Student: The target is a DUF1858 domain-containing protein from Facklamia, possibly just one domain of it, and the binder is a nanobody, numbered sequentially along its chain.

Target sequence: MNNQVNISQPVSQAVEGRPDLLNLLVEIGFTPLANPKMLATVGRLTSIKKGAKLINVPIDSIIQKLQWNGYEVIDTEEE

Starting nanobody: QVQLVESGGGLVQAGGSLRLSCAASGRTFSILVYGWFRQAPGKEREFVAAIRRISGSTYYADSVKGRFTISRDNAKNTVYLQMNSLKPEDTAVYYCAASRLYPGLTDPGRYDYWGQGTQVTVSS

The predicted pose of the binder on its target:
């Protein structure tokens, strides 16, 4: 079972086939992604890491919530 | 699949300074926390400092606050521990550690990867 979430991957790719992850991100504050058109456009232009800055949510908080929900968090972007 | 190699240990007089380095290699993209621990003879391994890789947030044991500084050089994939105002009670083997988990950053059992350690000896 692939439970990895790359926080630097485009959000649309990260949530593909993963409705529970998408719902969690919307609950965290990524509310535009609840709209499929926004997911298909904005979700290709941002990542969880970049989006955290845009919605003014600390990335540490998001990582903790992802881990609490059983996801393995990785980040392939070196700062 | 992550290797950690410490360096920079040695003998130093009380009041002196040392900087420890920890070079990380392998699948470091999965690492969320780097930590330093130490173990003196006859004692349990104790937490010294930690840094969250992504945010850069730092955490210190009370016994070293104000004297030790953890930092990270992303370009070299290296974690540092700057140790100032050293005391004989700082004498220990210092270990670099890495974790894929956020909770329990002071708990050695939460760290997945460990270095071999570097000896720091502080003489009076």

Where is the site?

Tutor: It spans a helical surface including the target's Ile59, Asp60, Ile63, Gln64 and Gln67, a strand from Glu72 to Ile74, and an acidic tail with Asp75, Thr76, Glu78 and Glu79. The target's Ile7 and Lys49 also belong to it. All structures and binding effects here are computed, not measured.

Student: We compare each step with the best design so far, the reference. What does Phe29 to Tyr do in the binder's CDR1?

Tutor: Computed binding goes down sharply. Phe29 rests against the target's Ile74 and Thr76, with a hydrogen bond between its backbone and that of Asp75. Tyrosine adds only a hydroxyl, yet the variant has no reliable placement on the target, so contacts cannot tell us why.

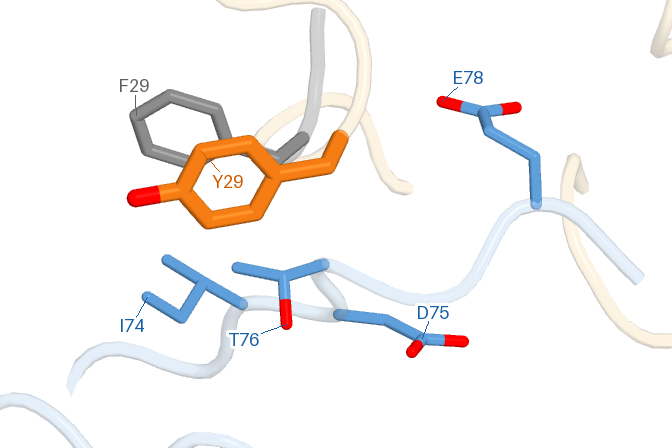
Phe29 to Tyr, overlaid on the earlier pose near the target's Ile74, Asp75 and Thr76, with the old side chain gray, the new one orange and target residues blue. Only one of the repeated predictions is pictured each time, with dashes for its possible hydrogen bonds; the text counts only contacts that most of the models share.

Student: What about Phe29 to Ser, together with Pro103 to Gln in CDR3?

Tutor: The pair is predicted to be strongly beneficial and becomes the reference. Ser29 gives up the target's Ile74 but keeps the Thr76 contact and the backbone bond to Asp75. Pro103 grazes the target's Gln67, whereas Gln103 grazes Trp68. These contacts hardly explain the gain, and this step alone cannot divide the credit.

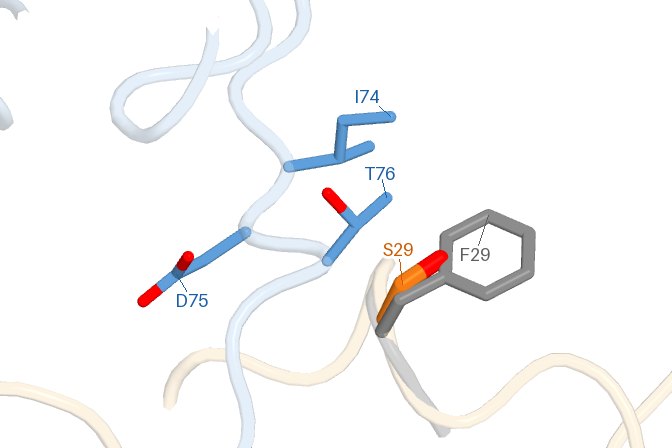
Phe29 to Ser beside the target's Ile74, Asp75 and Thr76.

Student: And Arg52 to Glu in CDR2?

Tutor: It is expected to hurt badly. Arg52 forms a salt bridge with the target's Asp60, and with glutamate the model finds no convincing complex. Replacing an attraction with two neighboring negative charges is the likely cause.

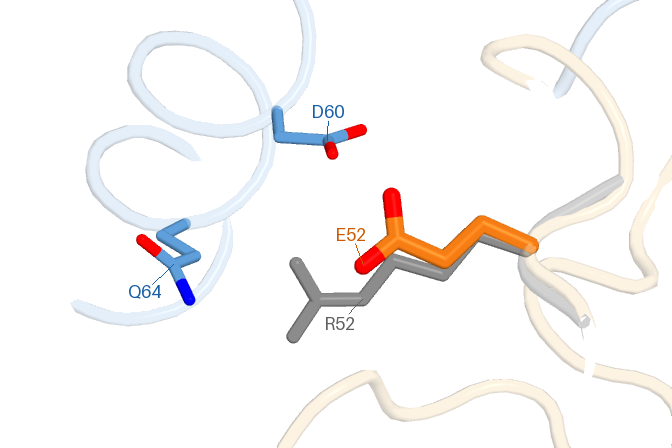
Arg52 to Glu, overlaid on the earlier pose near the target's Asp60 and Gln64.

Student: Suppose Leu32 goes to Pro in CDR1 and Tyr102 to His in CDR3.

Tutor: That is predicted to be highly deleterious. Leu32 leans on the target's Val73. Tyr102 hydrogen-bonds to Asp60, lies against Asp60, Ile63 and Gln64, and bonds to Gln67 through its backbone. The variant's pose is uncertain. Proline may distort the loop and histidine may fall short of Asp60, but either could be responsible.

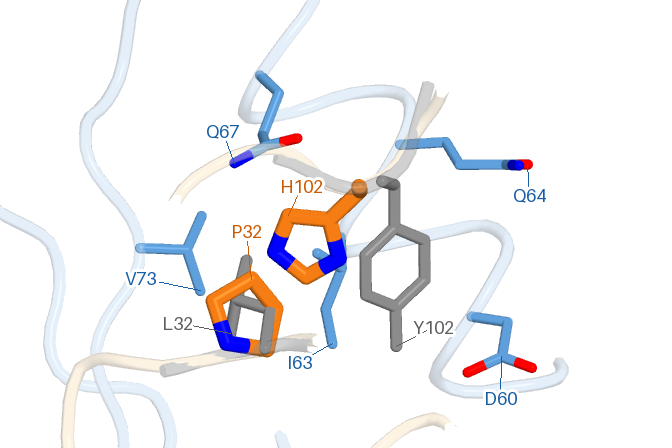
Tyr102 to His and Leu32 to Pro, overlaid on the earlier pose near the target's Asp60, Ile63, Gln64, Gln67 and Val73.

Student: How does Ser29 to Tyr fare?

Tutor: It is predicted to be neutral, so Ser29 stays. Tyr29 adds packing with the target's Ile74 and keeps the Thr76 and Asp75 contacts, while the binder's Asn74 loses touch with the target's Glu79. This design differs from the earlier Tyr29 variant only in having Gln103 instead of Pro103, yet it ranks far higher. That suggests position 103 matters, perhaps through the shape of CDR3.

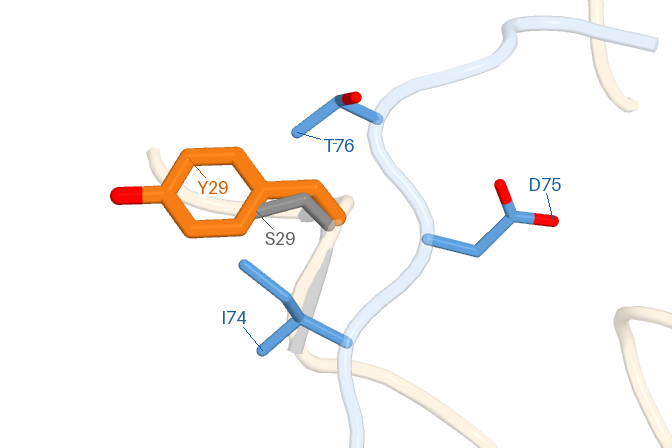
Ser29 to Tyr beside the target's Ile74, Asp75 and Thr76.

Student: What happens with Thr28 to Arg in CDR1?

Tutor: Computed binding goes up, and Arg28 joins the reference. Thr28 has no consistent partner, and arginine only brushes the target's Glu78. With no salt bridge modelled, a general attraction to the acidic tail is a plausible explanation.

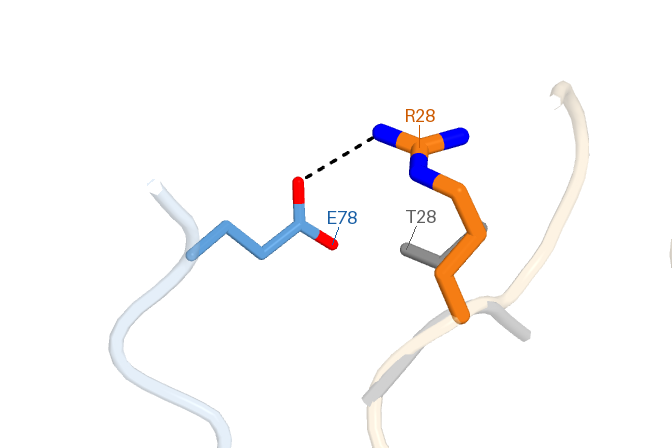
Thr28 to Arg near the target's Glu78.

Student: And Ser30 to His, in the same loop?

Tutor: Computed binding holds about level, and the reference stands. Ser30 skims the target's Glu72, Val73 and Ile74, and histidine skims just the latter two. The binder's Tyr102 also loses its packing with Gln64. Neither residue at position 30 seems to engage the strand enough to matter.

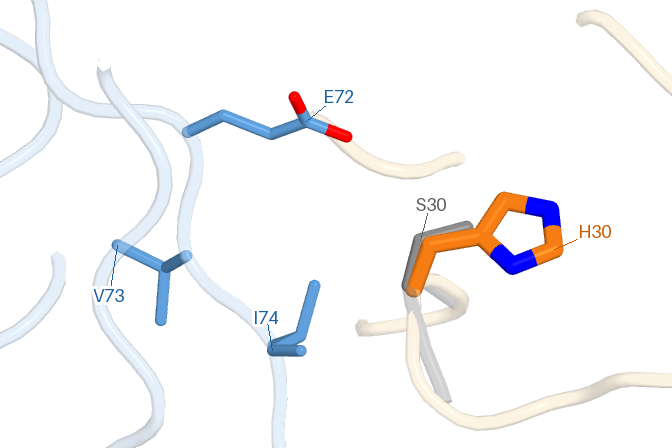
Ser30 to His beside the target's Glu72, Val73 and Ile74.

Student: What of Ile54 to Val in CDR2, with Tyr102 to Arg?

Tutor: Together they are expected to hurt a great deal. Ile54 nestles among the target's Ile7, Ile59 and Ile63 and touches Asp75, while Tyr102 covers the helix around Asp60. No dependable pose emerges for the variant. Valine may underfill the hydrophobic patch, and arginine lacks the aromatic ring, but their effects cannot be separated.

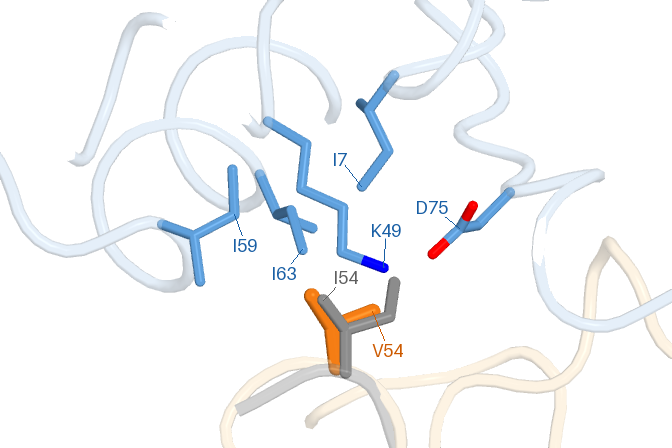
Ile54 to Val among the target's Ile7, Ile59, Ile63 and Asp75.

Student: What does Leu32 to Ala do alone?

Tutor: Computed binding drops steeply. Alanine no longer reaches the target's Val73, and the binder's Arg53 loses its hydrogen bond to the Asp75 backbone. Leucine's nonpolar bulk probably both covers the strand and steadies nearby contacts.

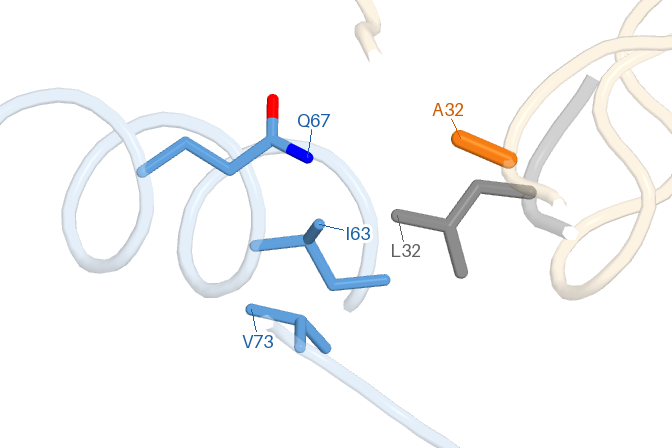
Leu32 to Ala near the target's Ile63, Gln67 and Val73.

Student: And Tyr102 to Trp?

Tutor: This substitution is predicted to be strongly deleterious. Tryptophan keeps the packing with the target's Asp60, Ile63 and Gln64 and the backbone bond to Gln67, but loses the hydrogen bond to Asp60. An aromatic ring is apparently not enough, and tyrosine's hydroxyl looks important.

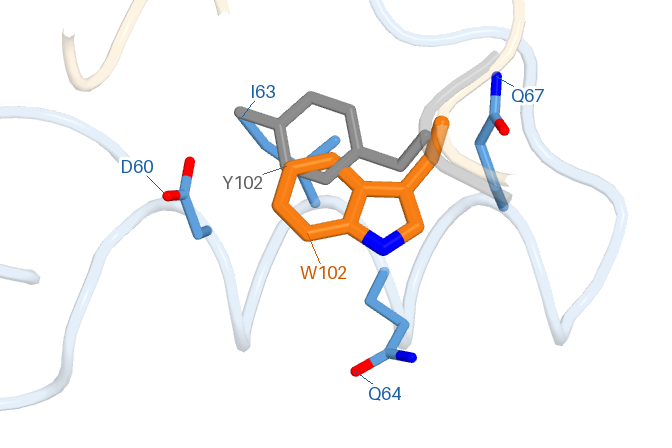
Tyr102 to Trp against the target's Asp60, Ile63, Gln64 and Gln67.

Student: How about Ser55 to Thr in CDR2?

Tutor: It is expected to hurt severely. Ser55 hydrogen-bonds to the target's Asp60, whereas threonine makes only glancing contact with Ile59 and Asp60. The binder's Ser57 also loses its bond to Asp60, and Ile54 comes away from the target's Ile59 and Ile63. The extra methyl probably displaces this snug loop.

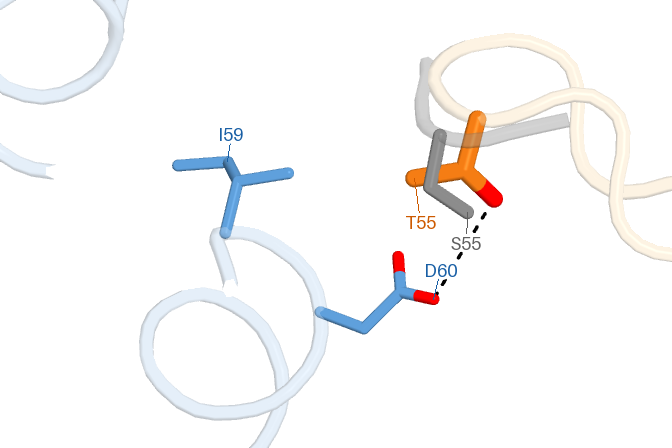
Ser55 to Thr beside the target's Ile59 and Asp60.

Student: What if Arg28 returns to Thr while the binder's Tyr59, in CDR2, goes to Val?

Tutor: Computed binding goes down. The light touch on the target's Glu78 disappears, as does the salt bridge from the binder's Arg52 to Asp60. Neither Tyr59 nor Val59 contacts the target consistently. The decline fits the earlier gain from Arg28, although Val59 may contribute indirectly.

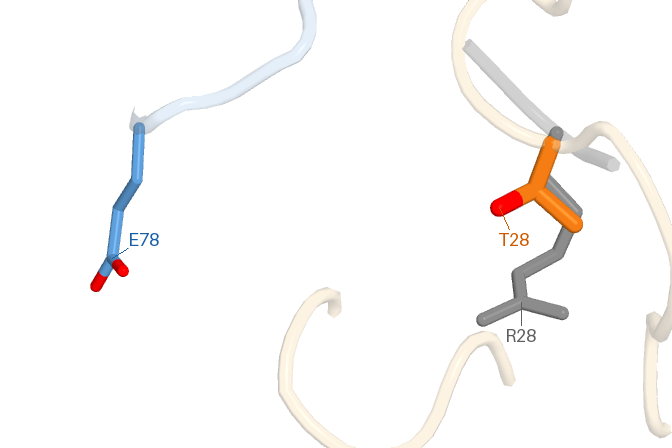
Arg28 to Thr near the target's Glu78.

Student: And Ser29 to Phe with Arg53 to Ser in CDR2?

Tutor: The prediction is strongly deleterious. Phe29 keeps the backbone bond to the target's Asp75 and trades Thr76 for Ile74. Ser53 lacks arginine's bond to the Asp75 backbone and merely brushes Glu78, and the binder's Arg52 loses its bridge to Asp60. Removing a positive charge beside the acidic tail is a reasonable suspect, but it is not tested alone.

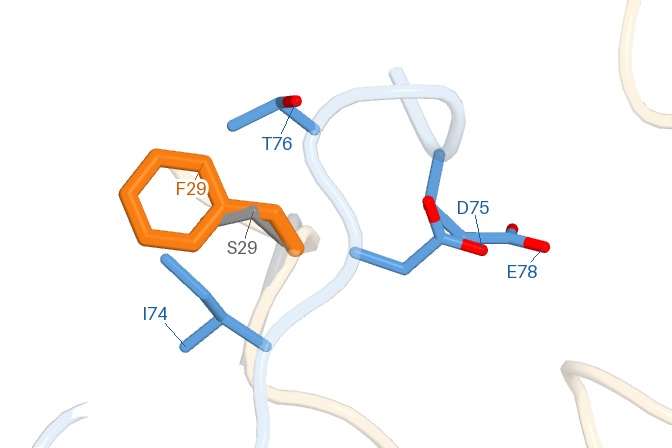
Ser29 to Phe beside the target's Ile74, Asp75, Thr76 and Glu78.

Student: What comes of Ile54 to Tyr with Tyr102 to Ala?

Tutor: Computed binding falls a long way. Tyr54 keeps isoleucine's contacts and adds a hydrogen bond to the target's Asp75. Ala102 retains the Gln64 and Gln67 contacts but loses Asp60 and Ile63. Elsewhere, the binder's Leu32 shifts from Val73 to Ile63, Gln103 meets Gln64, Ser29 leaves Thr76, and Arg52 loses its salt bridge. The new contacts do not appear to repay the losses around Asp60, though Tyr54 itself cannot be judged from this pair.

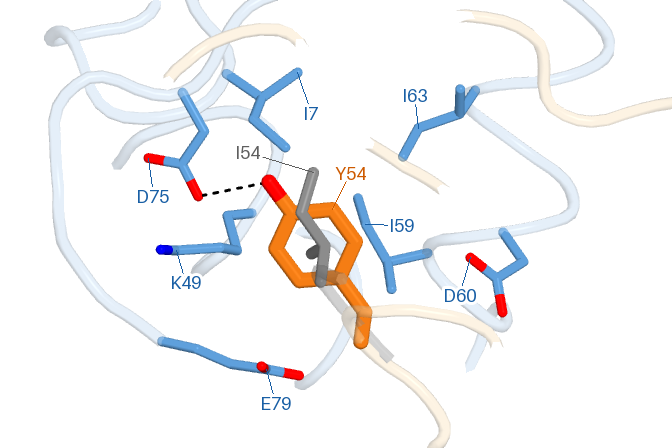
Ile54 to Tyr among the target's Ile7, Ile59, Asp60, Ile63 and Asp75.

Student: Does Leu101 to Tyr in CDR3 change anything?

Tutor: The predicted effect is neutral, and Leu101 is kept. Both side chains only graze the target's Gln67, so the ring seems to find little extra surface to use.

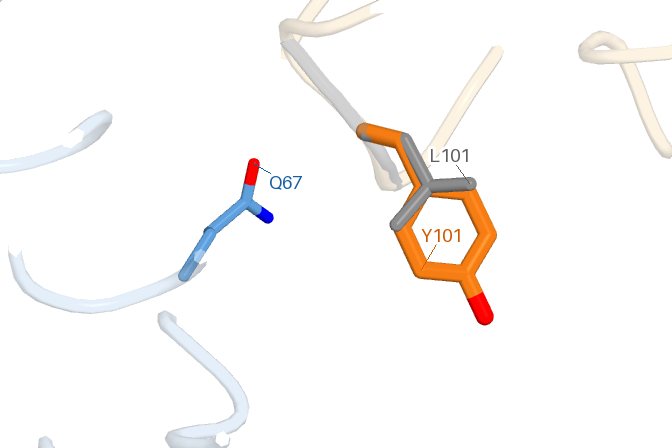
Leu101 to Tyr near the target's Gln67.

Student: What about Ser29 to Arg?

Tutor: Computed binding is essentially unchanged, so serine remains. Arg29 keeps serine's contacts, adds packing with the target's Ile74 and Glu79, and forms a salt bridge with Glu79. Meanwhile the binder's Arg53 loses its bond to the Asp75 backbone, which may cancel the gain.

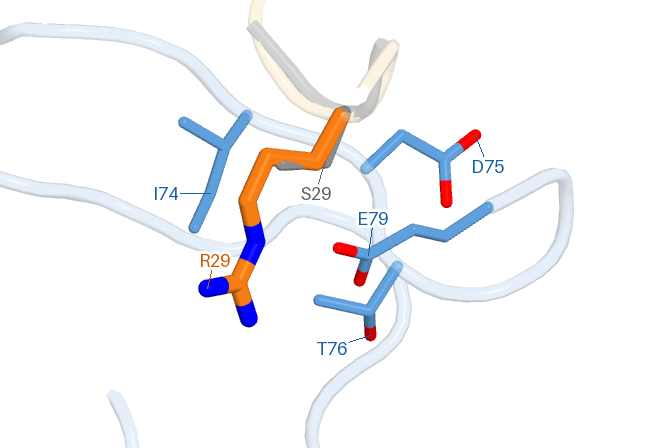
Ser29 to Arg beside the target's Ile74, Asp75, Thr76 and Glu79.

Student: And Ser29 to Lys?

Tutor: Lysine is expected to hurt. It keeps the backbone bond to the target's Asp75 and reaches Ile74, but loses Thr76 and forms no salt bridge. Positive charge alone does not seem to be rewarded at this position.

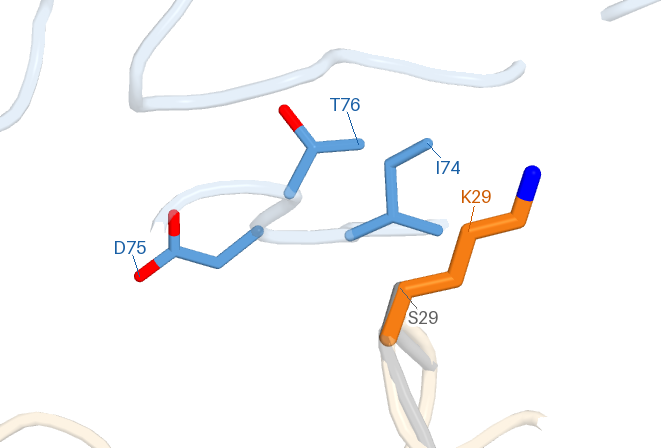
Ser29 to Lys beside the target's Ile74, Asp75 and Thr76.

Student: How does Ser55 to Ala fare?

Tutor: Computed binding goes down markedly. Alanine sits at the edge of the target's Ile59 and Asp60 with no hydroxyl to offer. Taken with the threonine result, this suggests that position 55 needs both a small size and a well-placed hydrogen bond to Asp60.

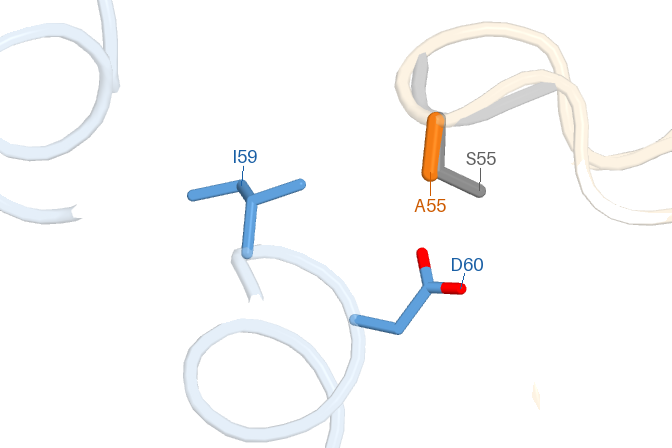
Ser55 to Ala beside the target's Ile59 and Asp60.

Student: And Ile54 to Leu?

Tutor: It is predicted to be beneficial and enters the reference. Leucine keeps the packing with the target's Ile7, Ile59 and Ile63 but releases Asp75. The binder's Arg53 exchanges its bond to the Asp75 backbone for a salt bridge with that residue, while Ser29 loses Thr76. Moving the side-chain branch may leave the aspartate freer to pair with arginine.

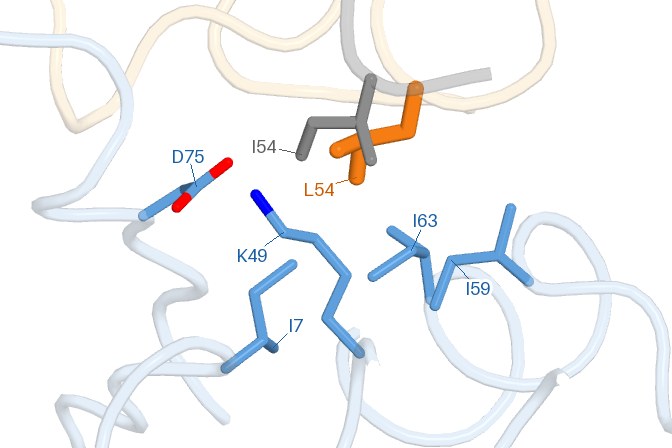
Ile54 to Leu among the target's Ile7, Ile59, Ile63 and Asp75.

Student: Which design is best overall?

Tutor: The one carrying Thr28 to Arg, Phe29 to Ser, Ile54 to Leu and Pro103 to Gln. Its computed binding is far above that of the start, and its interface is modelled with confidence.

Final nanobody: QVQLVESGGGLVQAGGSLRLSCAASGRRSSILVYGWFRQAPGKEREFVAAIRRLSGSTYYADSVKGRFTISRDNAKNTVYLQMNSLKPEDTAVYYCAASRLYQGLTDPGRYDYWGQGTQVTVSS

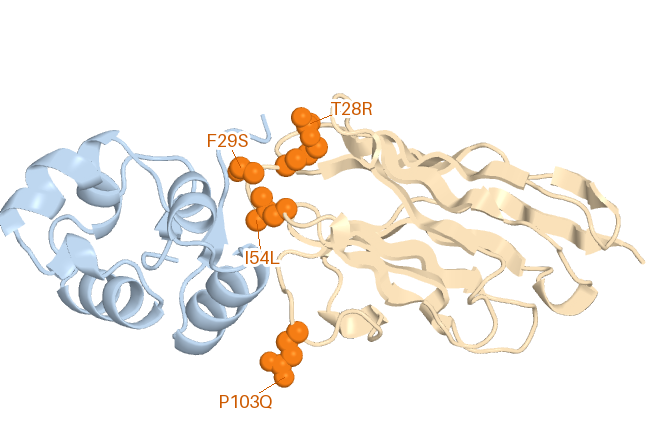
The whole final complex, with the target pale blue, the binder pale orange and side chains that differ from the start as orange spheres.

Student: So what does this target want from a binder?

Tutor: The predictions favor surrounding the target's Asp60 with a positive charge from the binder's Arg52 and hydroxyls from Ser55, Ser57 and Tyr102, whose ring also covers the helix. They favor leucine at binder position 54 for the target's isoleucine patch, and at 32 for Val73.

Arginines suit the acidic edge. In the final model, the binder's Arg53 pairs with Asp75 and Glu78, framework Arg72 with Glu78, and Arg100 with Glu72, while Arg28 is favored nearby. Backbone bonds run from binder position 29 to Asp75, and from 100 and 102 to Gln67. With glutamine at 103, which is preferred over proline, position 29 accepts serine, tyrosine or arginine, and positions 30 and 101 tolerate the substitutions tried.

The predictions argue against a negative charge at binder position 52, lysine at 29, shrinking Leu32, and replacing Ser55 or Tyr102, even with similar side chains.